# Mutating an antibody Fv against the thioesterase YigI

The target is YigI, a medium/long-chain acyl-CoA thioesterase from Rhodospirillaceae. The site spans several β-strands and neighboring loops, mixing charged, polar and hydrophobic side chains.

Target sequence: MTEPLNKDQVQTLLDDSPYIGFMNLEVVSMDLDKDEIVIKMPMRPEFERRVGTGQYHGGAIAALIDIAGDYALVMKVGGGVPTINFRVDFLRPGTNTSLTATATTRRLGRSVAVVDIDVHDDQGKLCAVGRGTYSPNVG

Starting Fv: VH: EVQLVESGGGLVQPGGSLRLSCAASGFTFSRSAMTWVRQAPGKGLEWVSYIALPRDDAYYADSVKGRFTISRDNSKNTLYLQMNSLRAEDTAVYYCARNRLDGSPDGSQVWGQGTLVTVSS VL: DIQMTQSPSSLSASVGDRVTITCQASQDIGDDLNWYQQKPGKAPKLLIYDADSLETGVPSRFSGSGSGTDFTFTISSLQPEDIATYYCQQDYGNTFTFGQGTKVEIK

Predicted complex (target, then binder):
Amino acid sequence: MTEPLNKDQVQTLLDDSPYIGFMNLEVVSMDLDKDEIVIKMPMRPEFERRVGTGQYHGGAIAALIDIAGDYALVMKVGGGVPTINFRVDFLRPGTNTSLTATATTRRLGRSVAVVDIDVHDDQGKLCAVGRGTYSPNVG
Amino acid sequence: EVQLVESGGGLVQPGGSLRLSCAASGFTFSRSAMTWVRQAPGKGLEWVSYIALPRDDAYYADSVKGRFTISRDNSKNTLYLQMNSLRAEDTAVYYCARNRLDGSPDGSQVWGQGTLVTVSS
Amino acid sequence: DIQMTQSPSSLSASVGDRVTITCQASQDIGDDLNWYQQKPGKAPKLLIYDADSLETGVPSRFSGSGSGTDFTFTISSLQPEDIATYYCQQDYGNTFTFGQGTKVEIK
């Protein structure tokens, strides 16, 4: 594909995507040597599970996991990386908090890549874990 | 090794100001939520302030709101506590601590050694 | 603010005794309750997190239980090195209040 991306380039890609831009994600850090990206999702009313709970809908958390896993690869390959599948285990509600996803690539192959994602609240409590499988290249 | 070292404590008059520093090493500082806890001589532990990841949200105990400001400088791996309008009841040993990060191999809680602040005429 | 009421304020027990300390939150905090040990001149040490989870390296004689508003910390067989002050601490939401502490002594 193309050259690896820097943090500002990844941030621009997140901001310019219609759905992802709505989520207002922030790239907290990138480490190309560790194959790691850290992305923060601030709370917003549209993510609330039920009015008045302050708790995230599982769909918002699942979206964060998919996107963080995807961009752990996008930052390295410099282009679009389709999702094959991903799994989410919901462990603790995120309540009145931002959520931070840490995505670490386990394997970057030609056809298939695997990324592990942990989601923490602002205190460092683990709210969800996931694993995504992605297609980094059609060649 | 993971280490936190507080500094900046000392003697200050009521109404004065002091800035505490907490130097961090051995971990990725920008990924850690951080906390200040104080303990007056002979008294129990009192939570003071907490700063979330990244430094978007800061939270304070009622006893210090409006007077204390928590901040961090990720480029220097340093946590700060700016203390203004100090009172005698602010006299304490001040500890900084890194919050637990669940599921991380090196995400255990870490505390500094503390720095003494004495507010006295 | 969530108030944490800890009982007793102090206790004396013999080596080998079972020691129980309680903590009550002013509102439902789920399992967001930690227990700390502090020895004189030292920083606090986390023993129990999430009400009942034992931190790495902490002896199995320490345990925690409870949820909601009522929590219990237990030392199943008190040892001489367990002389310390013990604190409960809630981490529900965005504040971290401590109980008043319980001083544990050997009689």

All structures and binding effects here come from computation, not experiment. HC and LC mark the antibody's heavy and light chains, each numbered sequentially; residues without a chain label belong to YigI.

## Round 1: HC Asp102Lys/LC Gly93Met

HC Asp102Lys/LC Gly93Met is predicted to impair binding severely. In the starting design, HC Asp102 makes backbone hydrogen bonds to His120 and Gly124, as LC Gly93 does to Gln123. The variant cannot be placed reliably. A lysine near Lys125 or added bulk near Gln123 could be responsible. The start remains the baseline.

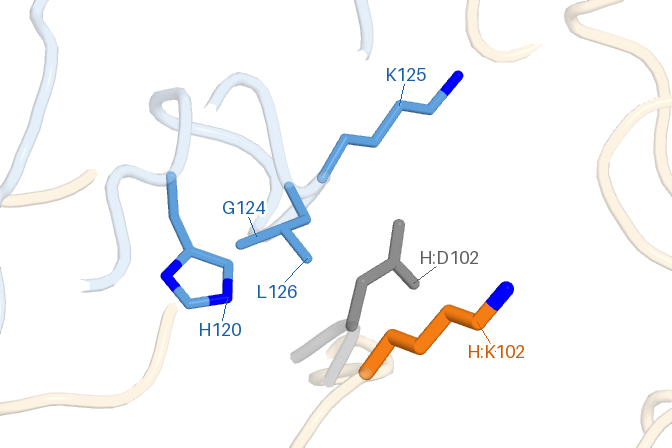
HC Asp102Lys overlaid on the earlier pose near His120, Gly124 and Lys125, with the old side chain gray, the new orange and target residues blue. The close-ups each come from a single predicted structure, whose polar contacts are dashed; some don't hold up in repeat predictions, and the text doesn't count them.

## Round 2: HC Leu53Phe

For HC Leu53Phe, the predicted effect is positive. This CDR-H2 position trades a backbone hydrogen bond to Lys40 for packing against Thr100, while LC Asp91 gains contacts with Lys125. The ring may help seat the Fv against the strands. This becomes the baseline.

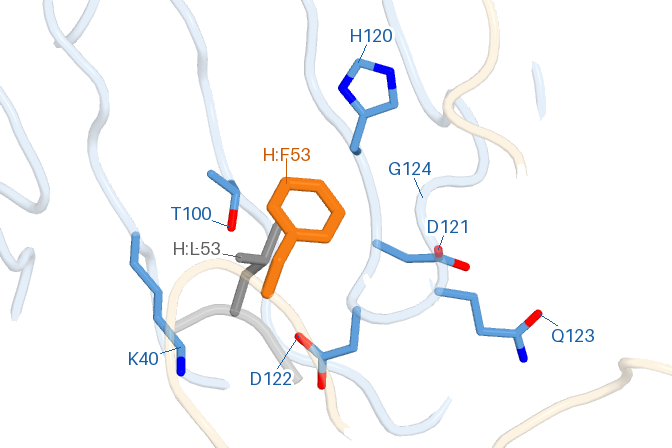
HC Leu53Phe among Lys40, Thr100, His120 and Asp122.

## Round 3: HC Arg100Gly

HC Arg100Gly has a strongly negative predicted effect and is dropped. The arginine only grazes Gln123 and Gly124, so direct contacts do not explain why the variant lacks a dependable pose. Perhaps the side chain supports the shape of CDR-H3.

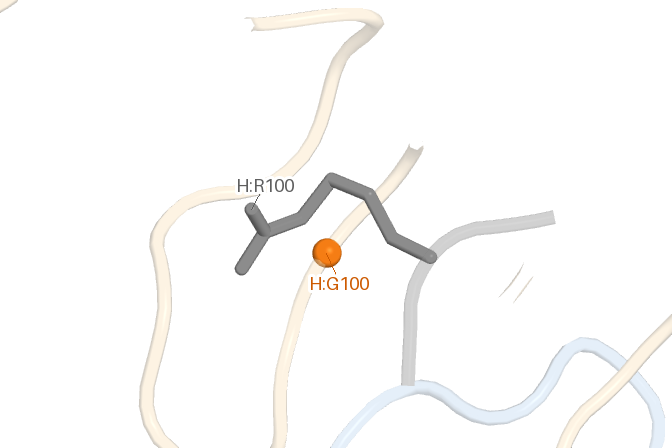
HC Arg100Gly, with no target residue close enough to draw.

## Round 4: HC Ala33Asp/HC Arg55Asn

Together, HC Ala33Asp/HC Arg55Asn are predicted to impair binding greatly, and the baseline stands. The variant's placement is uncertain. Asparagine cannot reproduce the salt bridge from HC Arg55 to Glu26, and HC Asp33 would bring negative charge near Asp122; either could contribute.

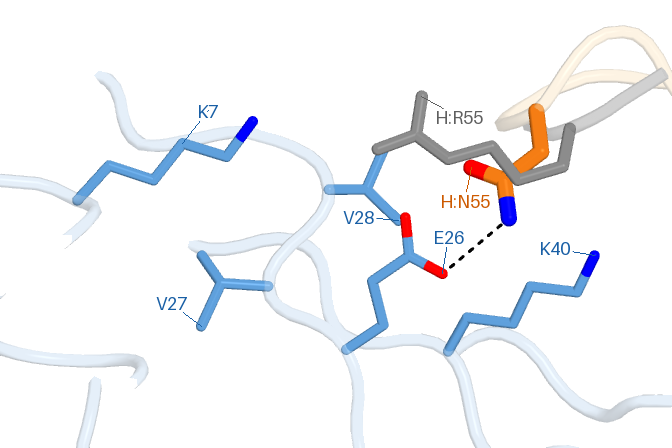
HC Arg55Asn near Lys7, Glu26, Val28 and Lys40.

## Round 5: HC Leu101Phe

HC Leu101Phe is predicted to improve binding and is carried forward. Both side chains rest against His120 and Gly124, but a flat ring may fit the histidine better. Elsewhere, HC Phe53 gains a main-chain hydrogen bond with Asp122, and LC Tyr92 settles against Thr95.

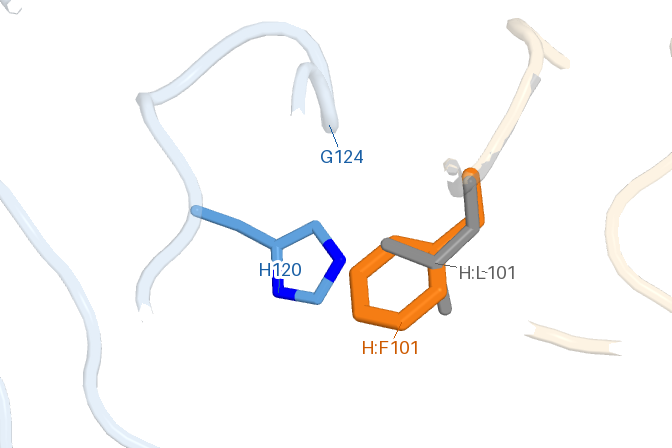
HC Leu101Phe beside His120 and Gly124.

## Round 6: HC Asn99Asp/LC Asn94Ile

The predicted effect of HC Asn99Asp/LC Asn94Ile is strongly negative, so neither is kept. The original asparagines merely brush Gln123 and Asn96, respectively, and no trustworthy pose emerges for the variant. Such light contacts leave the loss unexplained.

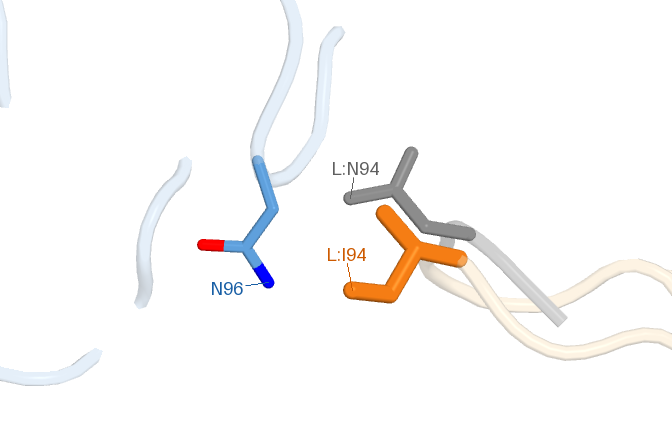
LC Asn94Ile overlaid on the earlier pose beside Asn96.

## Round 7: HC Arg100Thr/LC Tyr92Phe

HC Arg100Thr/LC Tyr92Phe is predicted to impair binding sharply and is discarded. LC Tyr92 lies against Thr95 in the baseline, but the variant's contacts are unresolved. Round 3 makes the loss of HC Arg100 the likelier cause, although the missing tyrosine hydroxyl may also matter.

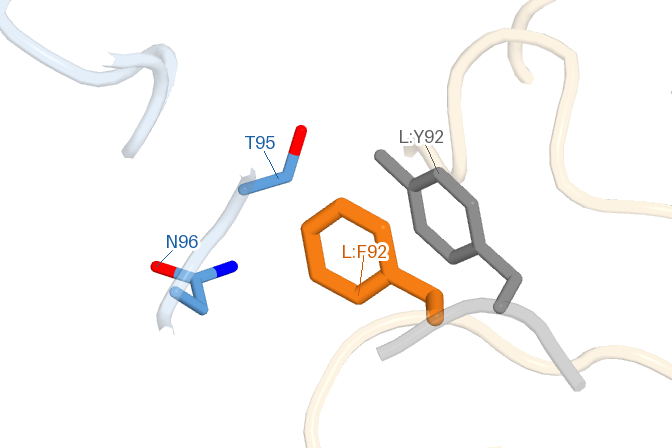
LC Tyr92Phe next to Thr95 and Asn96.

## Round 8: HC Tyr50Glu

With HC Tyr50Glu, the predicted effect is negative. Tyrosine packs against Gln123, which glutamate hardly reaches. Losing the ring's surface probably costs something, as may placing a carboxylate near Asp122. The tyrosine stays.

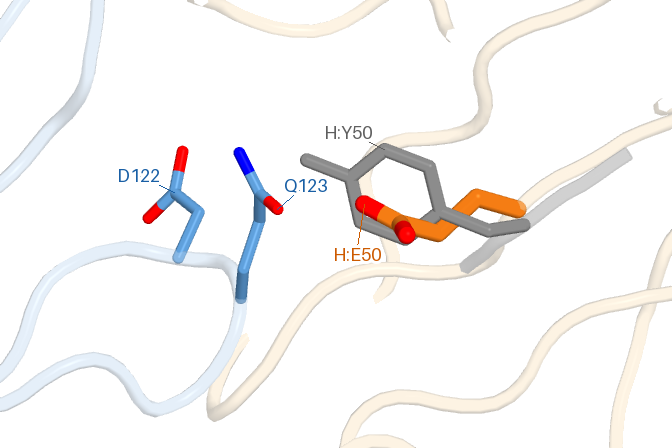
HC Tyr50Glu beside Asp122 and Gln123.

## Round 9: LC Asp32Asn

LC Asp32Asn leaves predicted binding essentially unchanged. Salt bridges from this CDR-L1 position to Arg92 and Lys125 become hydrogen bonds, and LC Asp91 loses some contact with Lys125. A neutral polar partner apparently suffices, though the baseline keeps aspartate.

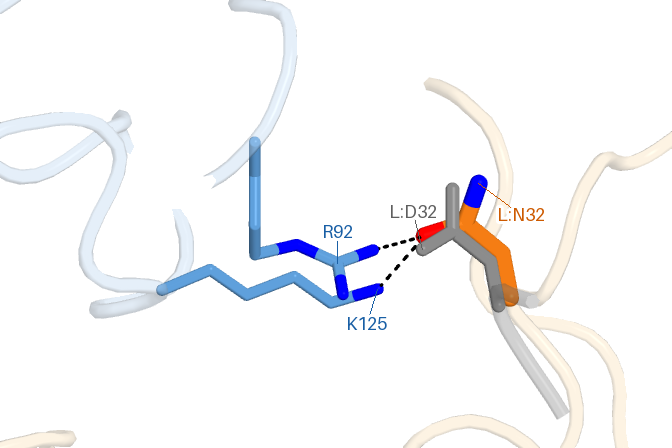
LC Asp32Asn with Arg92 and Lys125.

## Round 10: HC Arg55Glu

The predicted effect of HC Arg55Glu is roughly neutral. Arginine pairs with Glu26; glutamate sits near that like charge but forms a salt bridge with Lys40 instead. HC Tyr50 also gains a hydrogen bond to Asp122, and HC Asp57 no longer crowds that acid. Gains and losses plausibly cancel, and arginine is retained.

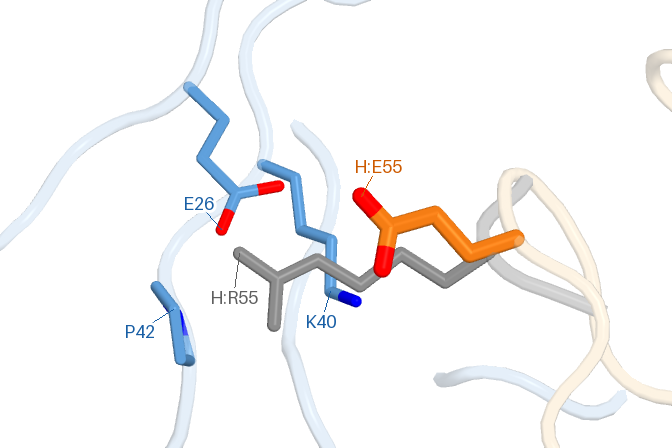
HC Arg55Glu near Glu26, Lys40 and Pro42.

## Round 11: HC Pro54Phe

HC Pro54Phe is predicted to improve binding and joins the baseline. Proline contacts Val28 and Lys40, whereas phenylalanine spreads across Val28, Ser29 and Val38, probably covering the hydrophobic strand surface more fully. Its CDR-H2 neighbors adjust: HC Asp57 gains a hydrogen bond to Ser98, while HC Phe53 loses its main-chain bond with Asp122.

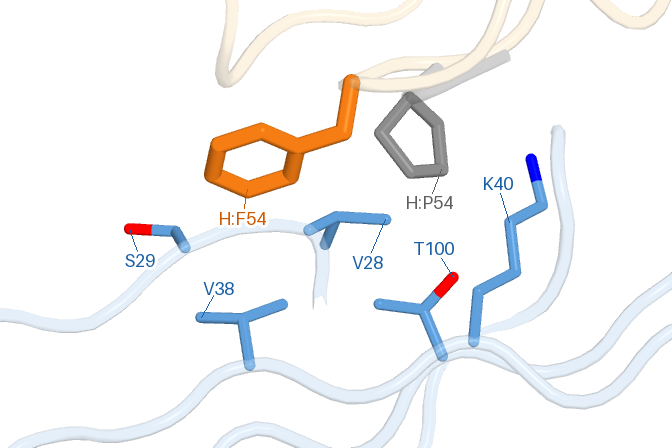
HC Pro54Phe by Val28, Ser29, Val38 and Lys40.

## Round 12: HC Arg100Gly/LC Gly93Val

For HC Arg100Gly/LC Gly93Val, the predicted effect is large and negative, leaving the baseline in place. LC Val93 preserves the backbone hydrogen bond to Gln123, but HC Gly100 makes no persistent contact. HC Asn99 loses its bond to the Gln123 backbone, and HC Tyr59 its packing against Asp122. This fits a structural role for the arginine without clearing the valine.

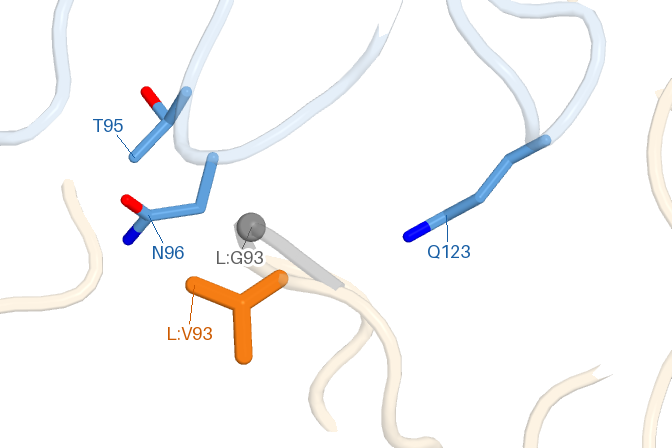
LC Gly93Val near Thr95, Asn96 and Gln123.

## Round 13: HC Phe53Leu/LC Phe96Arg

HC Phe53Leu/LC Phe96Arg has a positive predicted effect, and both are adopted. The restored leucine gives up contact with His120, still packs against Thr100 and Asp122, and recovers the main-chain bond with Asp122. In CDR-L3, arginine replaces packing against Gln123 with a hydrogen bond, which may suit that amide better. Neither mutation can be credited alone, and round 2 suggests that the preference at HC position 53 may depend on context.

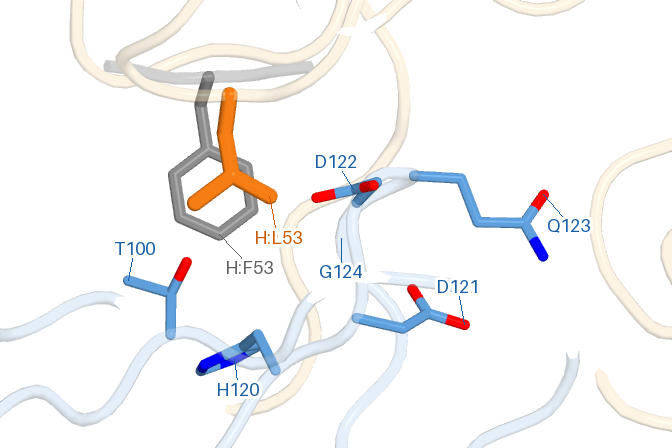
HC Phe53Leu among Thr100, His120 and Asp122.

## Round 14: HC Tyr59Trp

HC Tyr59Trp is predicted to impair binding and is set aside. Tyrosine both leans on Asp122 and hydrogen-bonds to it, while tryptophan makes only glancing contact. The indole presumably cannot put a donor where the hydroxyl sits. LC Tyr92 also loses a hydrogen bond to Gln55.

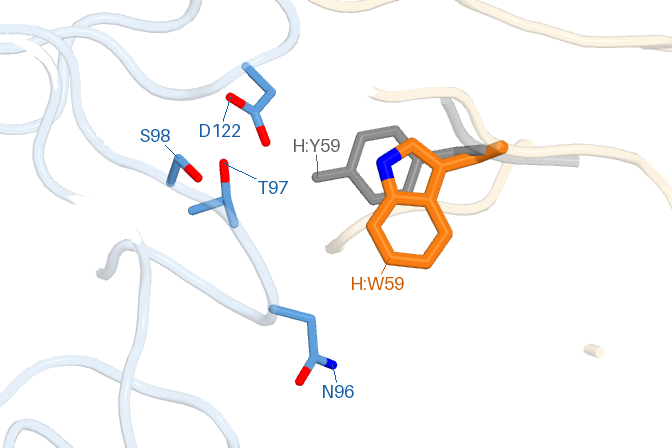
HC Tyr59Trp near Asn96, Ser98 and Asp122.

## Round 15: HC Asp102His/LC Asp32Ala

The pair HC Asp102His/LC Asp32Ala is predicted to impair binding severely and is not kept. Histidine retains the backbone bonds to His120 and Gly124 but loses aspartate's hydrogen bond to the Leu126 backbone. Alanine forfeits the salt bridges to Arg92 and Lys125 and, unlike asparagine, offers no hydrogen bonds in exchange. HC Leu53 loses packing too. Either mutation could drive the decline.

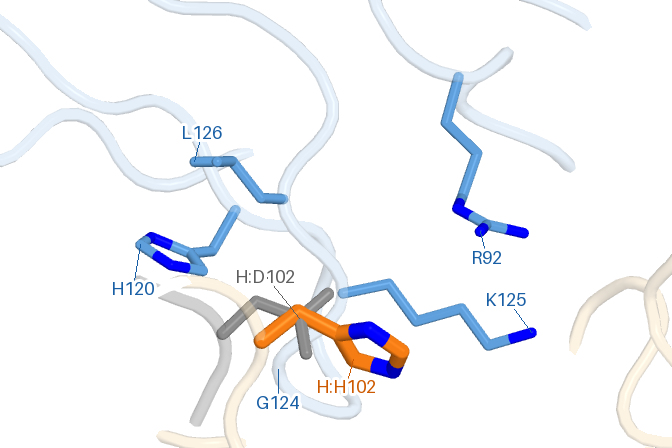
HC Asp102His with His120, Gly124, Lys125 and Leu126.

## The final design: HC Pro54Phe/HC Leu101Phe/LC Phe96Arg

The best design is the baseline from round 13, with HC position 53 back at its original leucine. It is predicted to bind far better than the start, and its interface is modelled with confidence.

Final Fv: VH: EVQLVESGGGLVQPGGSLRLSCAASGFTFSRSAMTWVRQAPGKGLEWVSYIALFRDDAYYADSVKGRFTISRDNSKNTLYLQMNSLRAEDTAVYYCARNRFDGSPDGSQVWGQGTLVTVSS VL: DIQMTQSPSSLSASVGDRVTITCQASQDIGDDLNWYQQKPGKAPKLLIYDADSLETGVPSRFSGSGSGTDFTFTISSLQPEDIATYYCQQDYGNTRTFGQGTKVEIK

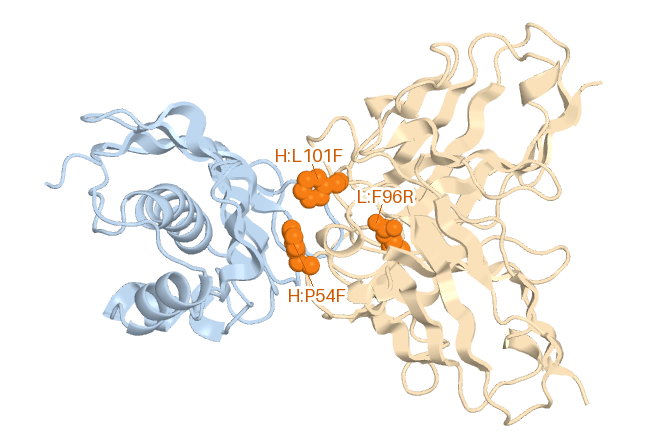
The final complex, with YigI pale blue, the Fv pale orange and side chains that differ from the start as orange spheres.

## What YigI wants from a binder

The predictions favor a binder that surrounds the His120–Leu126 segment. HC Tyr50 and HC Phe101 supply aromatic packing, while HC Tyr59, HC Asn99, HC Asp102 and LC Arg96 supply hydrogen bonds. On the adjacent strands, the models favor hydrophobic side chains: phenylalanine at HC position 54 over Val28 and Val38, and leucine or phenylalanine at HC position 53 against Thr100. Acidic LC residues meet Arg92 and Lys125, although asparagine serves about as well at LC position 32. HC position 55 accepts either arginine or glutamate.

The predictions argue against replacing HC Arg100, despite its scant target contact, and against HC Tyr50Glu or HC Tyr59Trp. Enlarging LC Gly93, replacing HC Asp102, adding acids at HC positions 33 or 99, and stripping polarity from LC positions 32 or 94 also look risky, though that evidence comes only from paired mutations.